The target is the holo-[acyl-carrier-protein] synthase from a Marinimicrobia bacterium.

Target sequence: MIVNEFFIGCDIEDISRFRNKIDGKSNKFLNKIFTKEEQAYCNSKSDPAIHYAGKFCAKEAVVKAIKSSDKNSSVTINQIEIRSSKSGEPVVNFKINIIGICKVSISHTIGHAISMALFFKG

Starting binder, the first baseline: SMSAVDVLLEFAKEVNPKEHAHLAPVLQKQLQKFGVRNLDSVSPEKMKEILERAREEIKEIMEEES

Folding the sequences together gives this model.
């Protein structure tokens, strides 16, 4: 079945959504969605909210791309990890057994993070 | 040098946030229209052509919605 099937997912998120979430306390929301590694990465940045929004956006785009390939998929955003390569490019890691490869782009404007995911179903 | 996949991913970064909701469906439609089944078989130059059509379609959609 390996037609080079590819599926596209896109997402956009308000960066402000994350500013309140990172100002405080031990945060159940962040721990539910982001790995410790993702949080360490974001917290190391001058404006962590931009980076949390970017990773969240990428996770949502990945989930959408996977569900476009299989509308019965139960994949959730906390099962997607967005790592960084040595050059700083986003790299998609699946925490559950998903057959395929996903690539993403992440960018932002002053107020929004945006992402597109390409899922190459294996 | 950039692959067609790289060209596509870079294009997505340049899309206006208000247009972003239309990105996935328009890209799927244009890629299908050009008969693209395997992104590895598409040259970067051909991908740029497809993306110009996608940008034109998004622009038309935005004008109709305004």
């Amino acid at each position: 079945m390996i037609v080079n099937e590819f599926f596209i997912g896109c997402d956009i998120e308000d960066i402000s959504r994350f500013r309140n979430k990172i100002d405080g306390k031990s945060n159940k929301f962040l721990n539910k969605i982001f790995t410790k590694e993702e949080q360490a990465y974001c917290n190391s940045k001058s404006d962590p909210a931009i980076h949390y929004a970017g990773k969240f956006c990428a996770k949502e785009a990945v989930v959408k791309a996977i569900k476009s390939s299989d509308k019965n998929s139960s994949v959730t955003i906390n099962q997607i990890e967005i790592r960084s390569s040595k050059s700083g490019e986003p790299v998609v890691n699946f925490k559950i057994n998903i057959i395929g490869i996903c690539k993403v782009s992440i960018s932002h404007t002053i107020g929004h993070a945006i992402s597109m995911a390409l899922f190459f179903k294996g | 040098s950039m692959s067609a996949v790289d060209v596509l991913l870079e294009f997505a970064k340049e899309v206006n946030p208000k247009e972003h909701a239309h990105l996935a469906p328009v890209l799927q439609k244009q890629l299908q229209k050009f008969g693209v089944r395997n992104l590895d078989s598409v040259s970067p130059e051909k991908m740029k052509e497809i993306l110009e059509r996608a940008r034109e379609e998004i622009k038309e959609i935005m004008e109709e919605e305004s």

Every structure and every outcome described here is a computed prediction; none has been measured in an assay.

The first mutant carries N38T, in a loop of the binder. Its predicted affinity for the target is maintained, at about the baseline's level. Asn38 has no steady contact with the target, whereas Thr38 rests against the target's Val3. That one added contact is perhaps too small to matter at the edge of the interface. The baseline stays as it was.

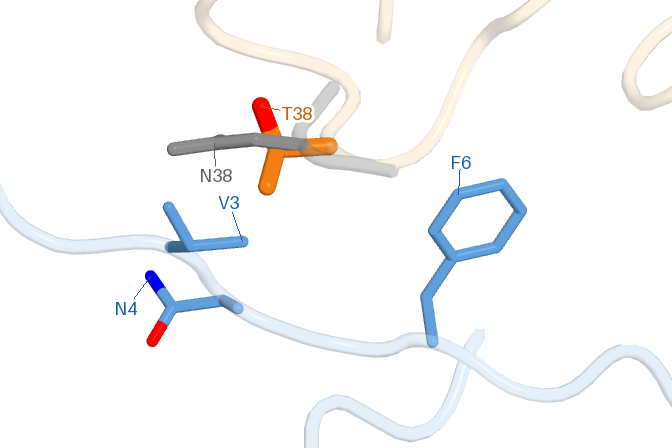
Close-up of N38T, with the old side chain in gray, the new one in orange and the target's Val3, Asn4 and Phe6 in blue. Here and below, any dashes link polar atoms that lie close in one sampled model; only those that persist from model to model count as bonds in the text.

The next mutant combines V36E and L39F, both in the loop that follows helix 2 of the binder. In this model, V36E/L39F appears to leave the binder far worse at binding the target. Val36 sits against the target's Phe6, and Glu36 loses that contact. Phe39 still reaches Phe6 and Phe120, as Leu39 does. A charged side chain probably suits the greasy surface of Phe6 poorly, but the two mutations are not separated, so the loss cannot be assigned to either. The baseline is unchanged.

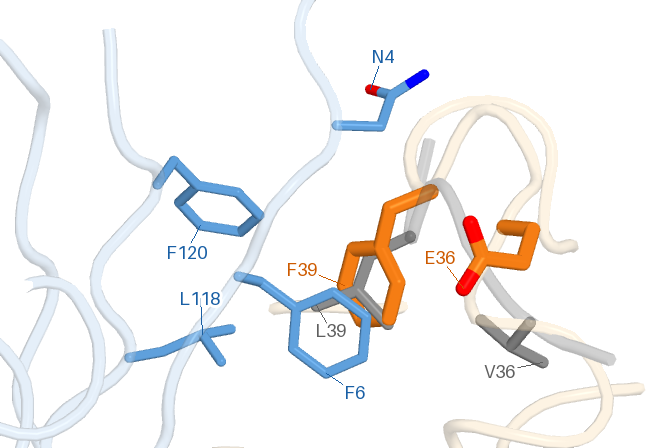
Close-up of V36E/L39F, with the target's Asn4, Phe6, Leu118 and Phe120.

V15K and D40N come next, both in binder loops. Against the baseline, V15K/D40N likely wins on binding. Val15 lies at the margin of the interface, only grazing the target's Ile114, and Lys15 does no more. Neither Asp40 nor Asn40 holds a steady contact. Elsewhere, the binder's His20 gives up the target's Asp11 and gains Ser115. These small shifts don't explain the gain, and neither mutation can be credited alone. Both are carried forward in the new baseline.

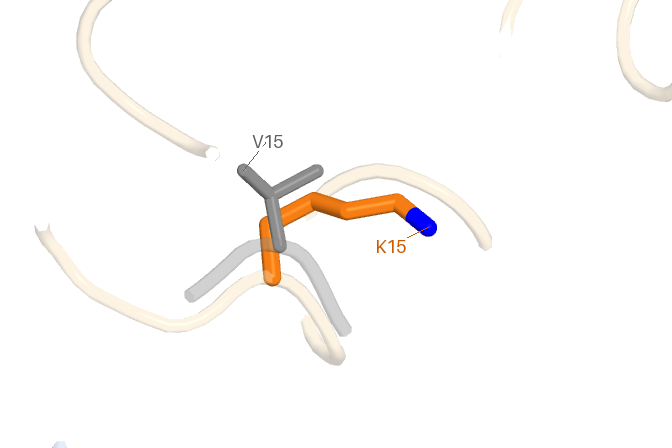
Close-up of V15K, where no target residue is close enough to be drawn.

The following mutant has a single mutation, H20F, in helix 2. Following H20F, the complex with the target is predicted to be about equally stable. The side chain of His20 hydrogen-bonds to the backbone of the target's Asp11 and Ser115, and it also touches Cys10, Ile12 and Ile114. Phe20 cannot make those hydrogen bonds. It keeps Cys10, Ile114 and Ser115, meets Asp11 and loses Ile12, while the binder's Leu23 loses Met116. Nonpolar packing by the aromatic ring may roughly repay the lost hydrogen bonds. His20 remains in the baseline.

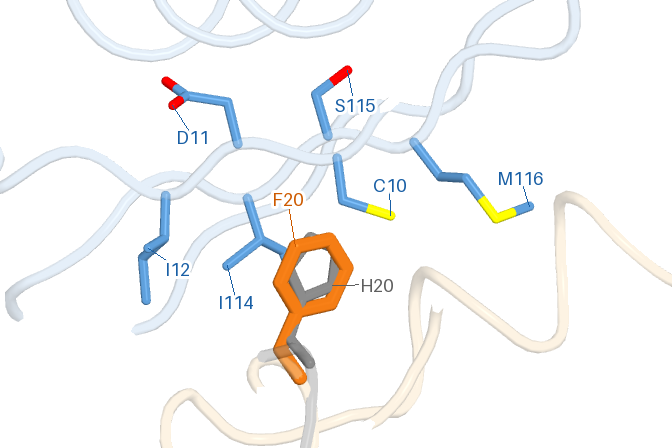
Close-up of H20F, with the target's Cys10, Asp11, Ile12, Ile114, Ser115 and Met116.

A21V changes the neighboring position in helix 2. With A21V installed, the binder is expected to prove a superior binder. Ala21 makes only marginal contact with the target's Ile12, and so does Val21. The larger nonpolar side chain may suit this spot slightly better, though the contacts themselves show no clear reason. Val21 joins the baseline.

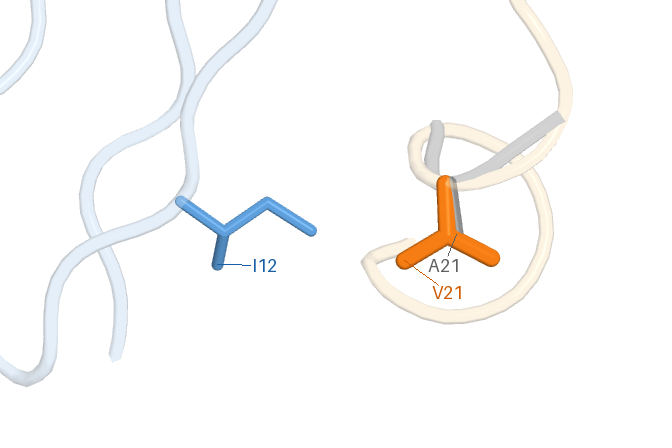
Close-up of A21V, with the target's Ile12.

Next, E14S at the end of helix 1 is paired with K15V in the loop beside it. The E14S/K15V mutant's predicted affinity for the target is maintained. Neither Glu14 nor Ser14 has a steady contact, and position 15 stays at the fringe of Ile114 with either side chain. His20 moves back from Ser115 to Asp11. The result suggests that Lys15 is not essential, although E14S could be hiding a cost. The baseline keeps Glu14 and Lys15.

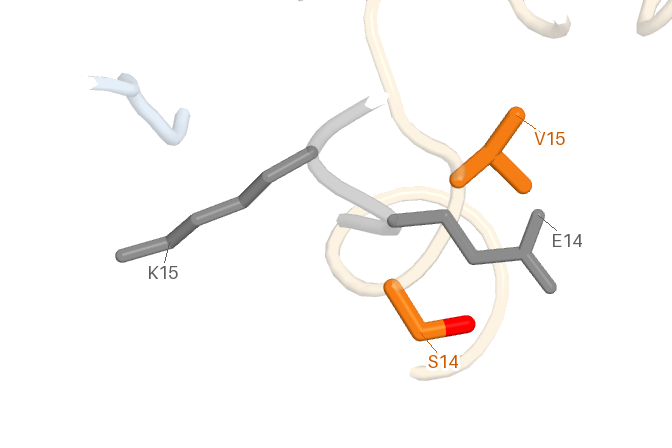
Close-up of E14S/K15V, with the old binder laid onto the new pose and no target residue close enough to be drawn.

A24K places a lysine in the middle of helix 2. In this model, A24K appears to leave the binder far worse at binding the target. The small Ala24 sits close to the target's Ile8 and Cys10, touching them only lightly. Lys24 cannot be placed with confidence. A long, charged side chain is probably a poor match for this close, largely nonpolar spot. As the only mutation here, A24K accounts for the whole predicted loss, and Ala24 stays.

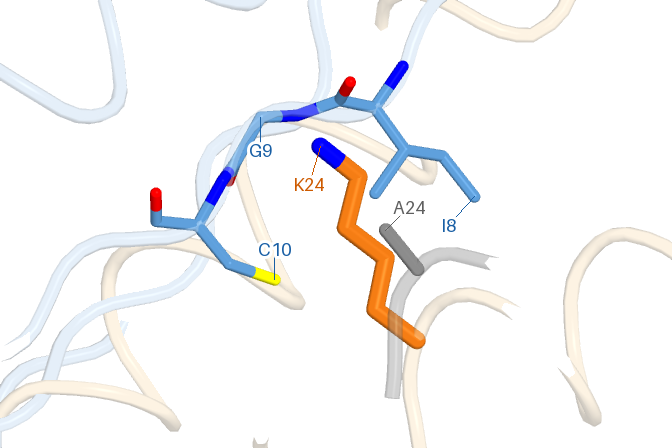
Close-up of A24K, with the mutant laid onto the earlier design's pose and the target's Ile8, Gly9 and Cys10.

L9M in helix 1 is then combined with A24G in helix 2. Against the baseline, L9M/A24G likely loses on binding, and by a wide margin. Met9 keeps Leu9's contacts with the target's Lys103, Val104, Ser105 and Leu118 and adds Met116, but the backbone hydrogen bond from position 9 to Ser105 disappears. Gly24 keeps the same light touch on Ile8 and Cys10. The lost hydrogen bond may contribute, but the pair leaves each mutation's share unknown. Neither is kept.

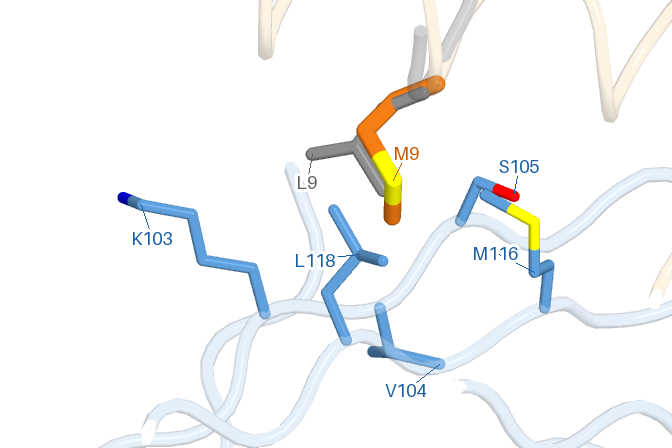
Close-up of L9M, with the target's Lys103, Val104, Ser105, Met116 and Leu118.

H20F now returns, this time in a baseline that contains Val21. Following H20F, the complex with the target is predicted to be more stable. The side-chain hydrogen bonds of His20 to the backbone of Asp11 and Ser115 are lost again. Phe20, however, retains Cys10, Ile12, Ile114 and Ser115 and adds Met116, even as Leu23 loses Cys10 and Met116. The fuller nonpolar contact may be what tips the balance, since in the earlier background Phe20 missed Ile12. Phe20 enters the baseline.

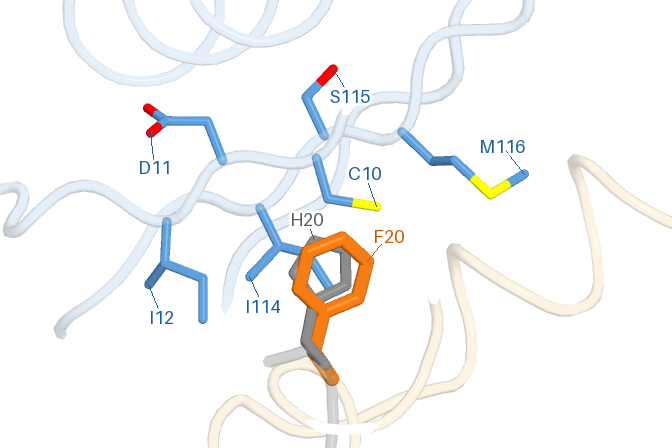
Close-up of H20F in the Val21 background, with the target's Cys10, Asp11, Ile12, Ile114, Ser115 and Met116.

The next mutant joins L9A in helix 1 with L31F in helix 2. With L9A/L31F installed, the binder is predicted to prove a far inferior binder. Leu9 fills space against the target's Val104, Ser105 and Leu118, while Ala9 has only faint contacts with Ser105, Ser107 and Ile114. Phe31 keeps Phe6 and adds Ile8. The whole pose shifts, and Val5 loses Phe120, Ala12 loses Met116 and Lys13 loses Ser105. Alanine is probably too small to replace Leu9, though L31F may share the blame. The baseline stands.

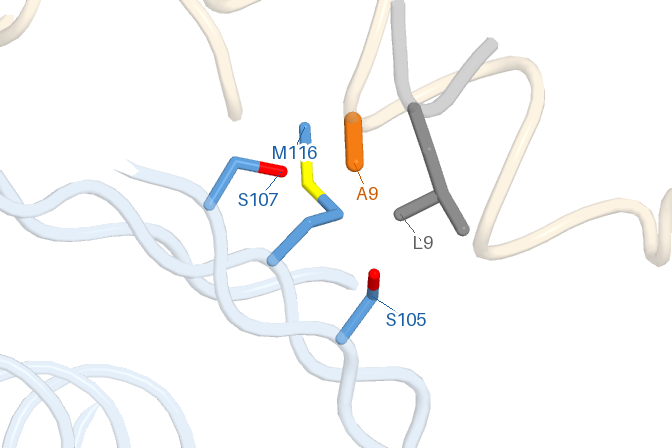
Close-up of L9A, with the old binder laid onto the new pose and the target's Ser105, Ser107 and Met116.

A12D in helix 1 comes with L39F in the loop. The A12D/L39F mutant's predicted affinity for the target decreases sharply. Ala12 rests on the target's Met116, and Asp12 makes no steady contact. Phe39 keeps Phe6 and Leu118 but loses Phe120. Nearby, Leu9 exchanges Val104 and Ser105 for Lys103, and Phe20 loses Ile12. A negative charge is likely unwelcome beside nonpolar Met116, but the effect of L39F is not isolated. Ala12 and Leu39 remain.

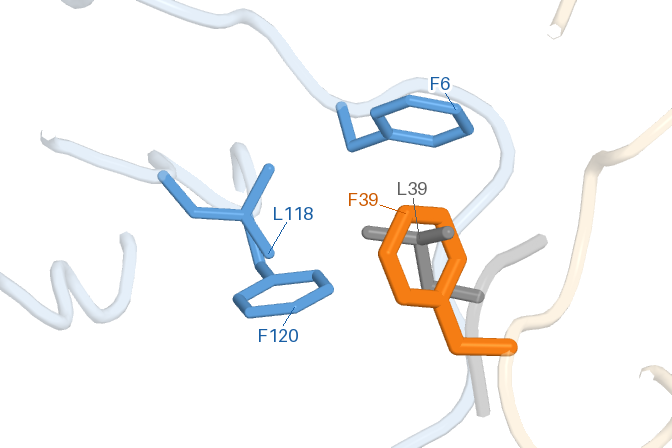
Close-up of L39F, with the target's Phe6, Leu118 and Phe120.

L9I and F20W alter both helices at once. In this model, L9I/F20W appears to leave the binder far worse at binding the target. Leu9 contacts Val104, Ser105 and Leu118, and Phe20 contacts Cys10, Ile12, Ile114, Ser115 and Met116. Neither replacement can be placed reliably, so there are no new contacts to interpret. Tryptophan may simply be too large for the space that Phe20 fills, but L9I could matter as much. Leu9 and Phe20 are retained.

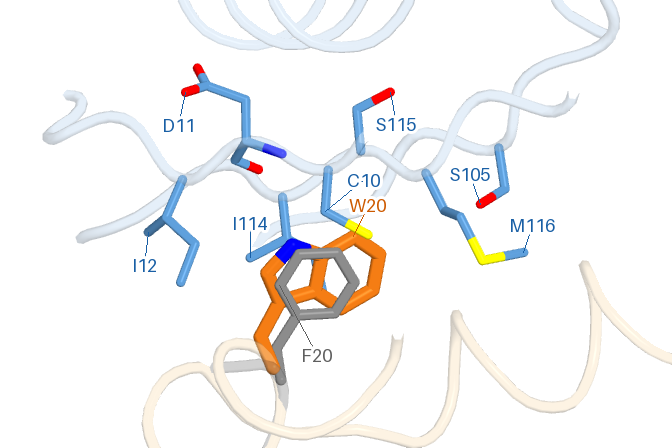
Close-up of F20W, with the mutant laid onto the earlier design's pose and the target's Cys10, Asp11, Ile12, Ser105, Ile114, Ser115 and Met116.

V5P, near the start of helix 1, is tested with R55Q in helix 3. Against the baseline, V5P/R55Q likely wins on binding. Pro5 still meets the target's Phe120, as Val5 does, and position 55 has no steady contact before or after. The binder's Asp6 now forms a salt bridge with the target's Lys103, and Leu9 gains Lys103 and Met116. The attraction between opposite charges may help, but which mutation brings it about is unresolved. Both become part of the baseline.

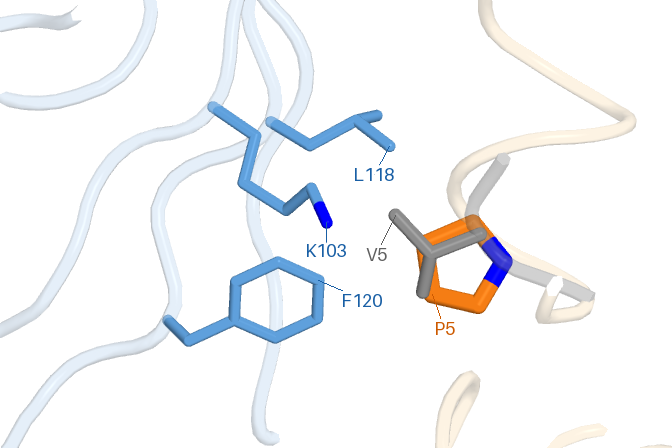
Close-up of V5P, with the target's Lys103, Leu118 and Phe120.

F20Y makes a small change to the ring in helix 2. Following F20Y, the complex with the target is predicted to be far less stable. Tyr20 keeps Cys10, Ile114 and Ser115 and gains side-chain hydrogen bonds to the backbone of Ser115 and Met116, but it loses Ile12. Leu27 also loses Ile8, and Asn40 loses Phe120. The added polar hydroxyl probably costs more in this mainly nonpolar setting than its hydrogen bonds return. Phe20 stays.

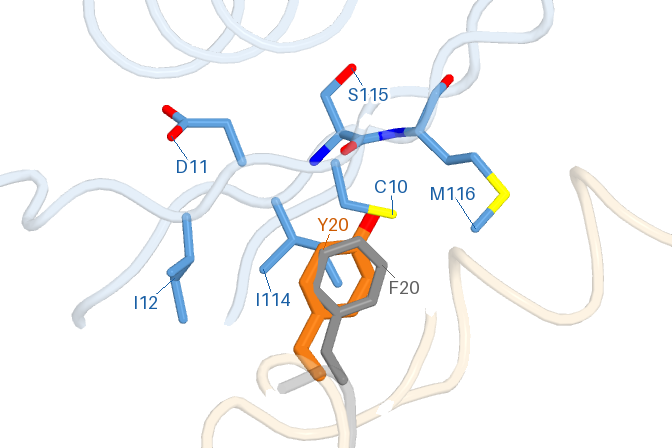
Close-up of F20Y, with the target's Cys10, Asp11, Ile12, Ile114, Ser115 and Met116.

L8E and K13H both fall in helix 1. With L8E/K13H installed, the binder is predicted to prove a far inferior binder. Leu8 lies on the target's Met116 and Leu118. Lys13 touches Ser105 and Ser107, and its backbone hydrogen-bonds to Ser107. Neither Glu8 nor His13 has a reliable position. A charged side chain in place of Leu8 is a likely problem, but the share due to K13H is unknown. The baseline keeps both original residues.

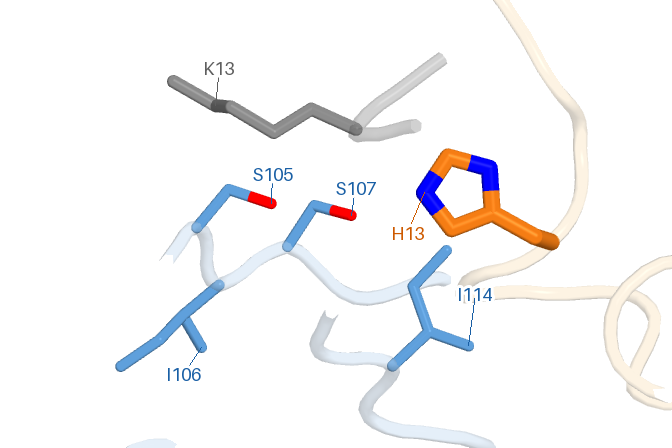
Close-up of K13H, with the mutant laid onto the earlier design's pose and the target's Ser105, Ile106, Ser107 and Ile114.

A24L in helix 2 is paired with L39Y in the loop. The A24L/L39Y mutant's predicted affinity for the target decreases sharply. Leu24 makes firmer contact with Ile8 and Cys10 than Ala24 does, yet the binder's Leu27 loses Ile8. Tyr39 keeps Phe6 but loses Phe120. The bulk of Leu24 may displace its neighbor, though either mutation could be responsible. Neither is carried forward.

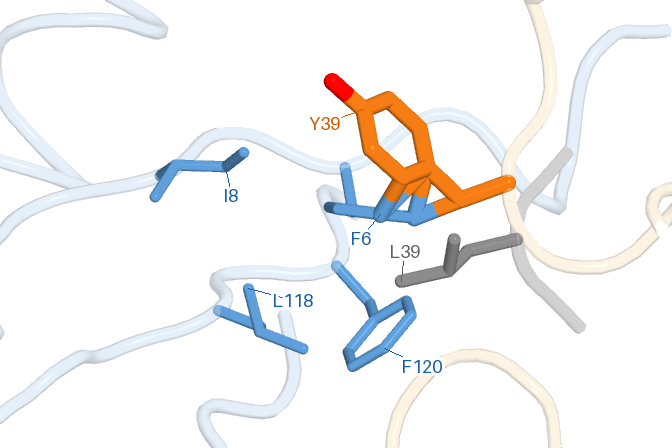
Close-up of L39Y, with the target's Phe6, Ile8, Leu118 and Phe120.

The overall best is therefore the V5P/R55Q mutant, which also carries V15K, D40N, A21V and H20F. It is predicted to bind far better than the starting design.

Final binder: SMSAPDVLLEFAKEKNPKEFVHLAPVLQKQLQKFGVRNLNSVSPEKMKEILERAQEEIKEIMEEES

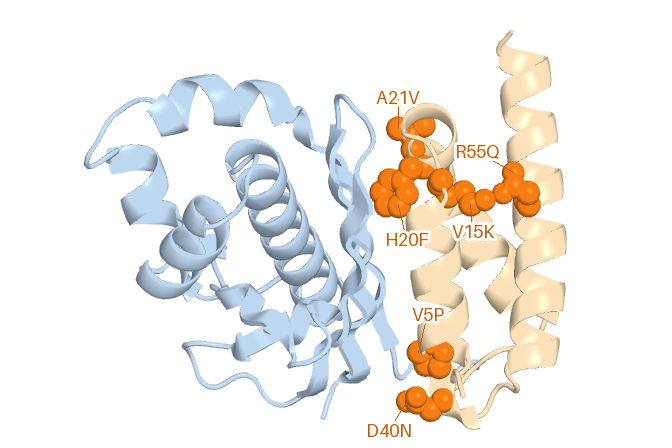
The whole final complex, with the target in pale blue, the binder in pale orange and the side chains that differ from the start as orange spheres.

For this target, the predictions favor a binder with a nonpolar face on its first two helices and the loop after them. Position 20 carries much of the interface and favors phenylalanine: histidine ties or falls behind depending on the background, and tyrosine alone is far worse. Tryptophan also fares badly, but only in a pair. Position 24 favors alanine. Lysine alone is strongly disfavored there, and glycine and leucine both appear in failing pairs.

Leucine is the safest choice at position 9, against Val104, Ser105 and Leu118, since methionine, alanine and isoleucine all accompany large predicted losses, though never alone. Leucine at 39, facing Phe6 and Phe120, has similar support against phenylalanine and tyrosine. The paired mutants also advise against acidic side chains at 8, 12 and 36, which face Met116, Leu118 or Phe6. An acidic residue does seem suited to position 6, where it can meet the target's Lys103. Positions 14, 15 and 38, at the margins, appear more tolerant, and changes there are expected to matter less than keeping the nonpolar core intact.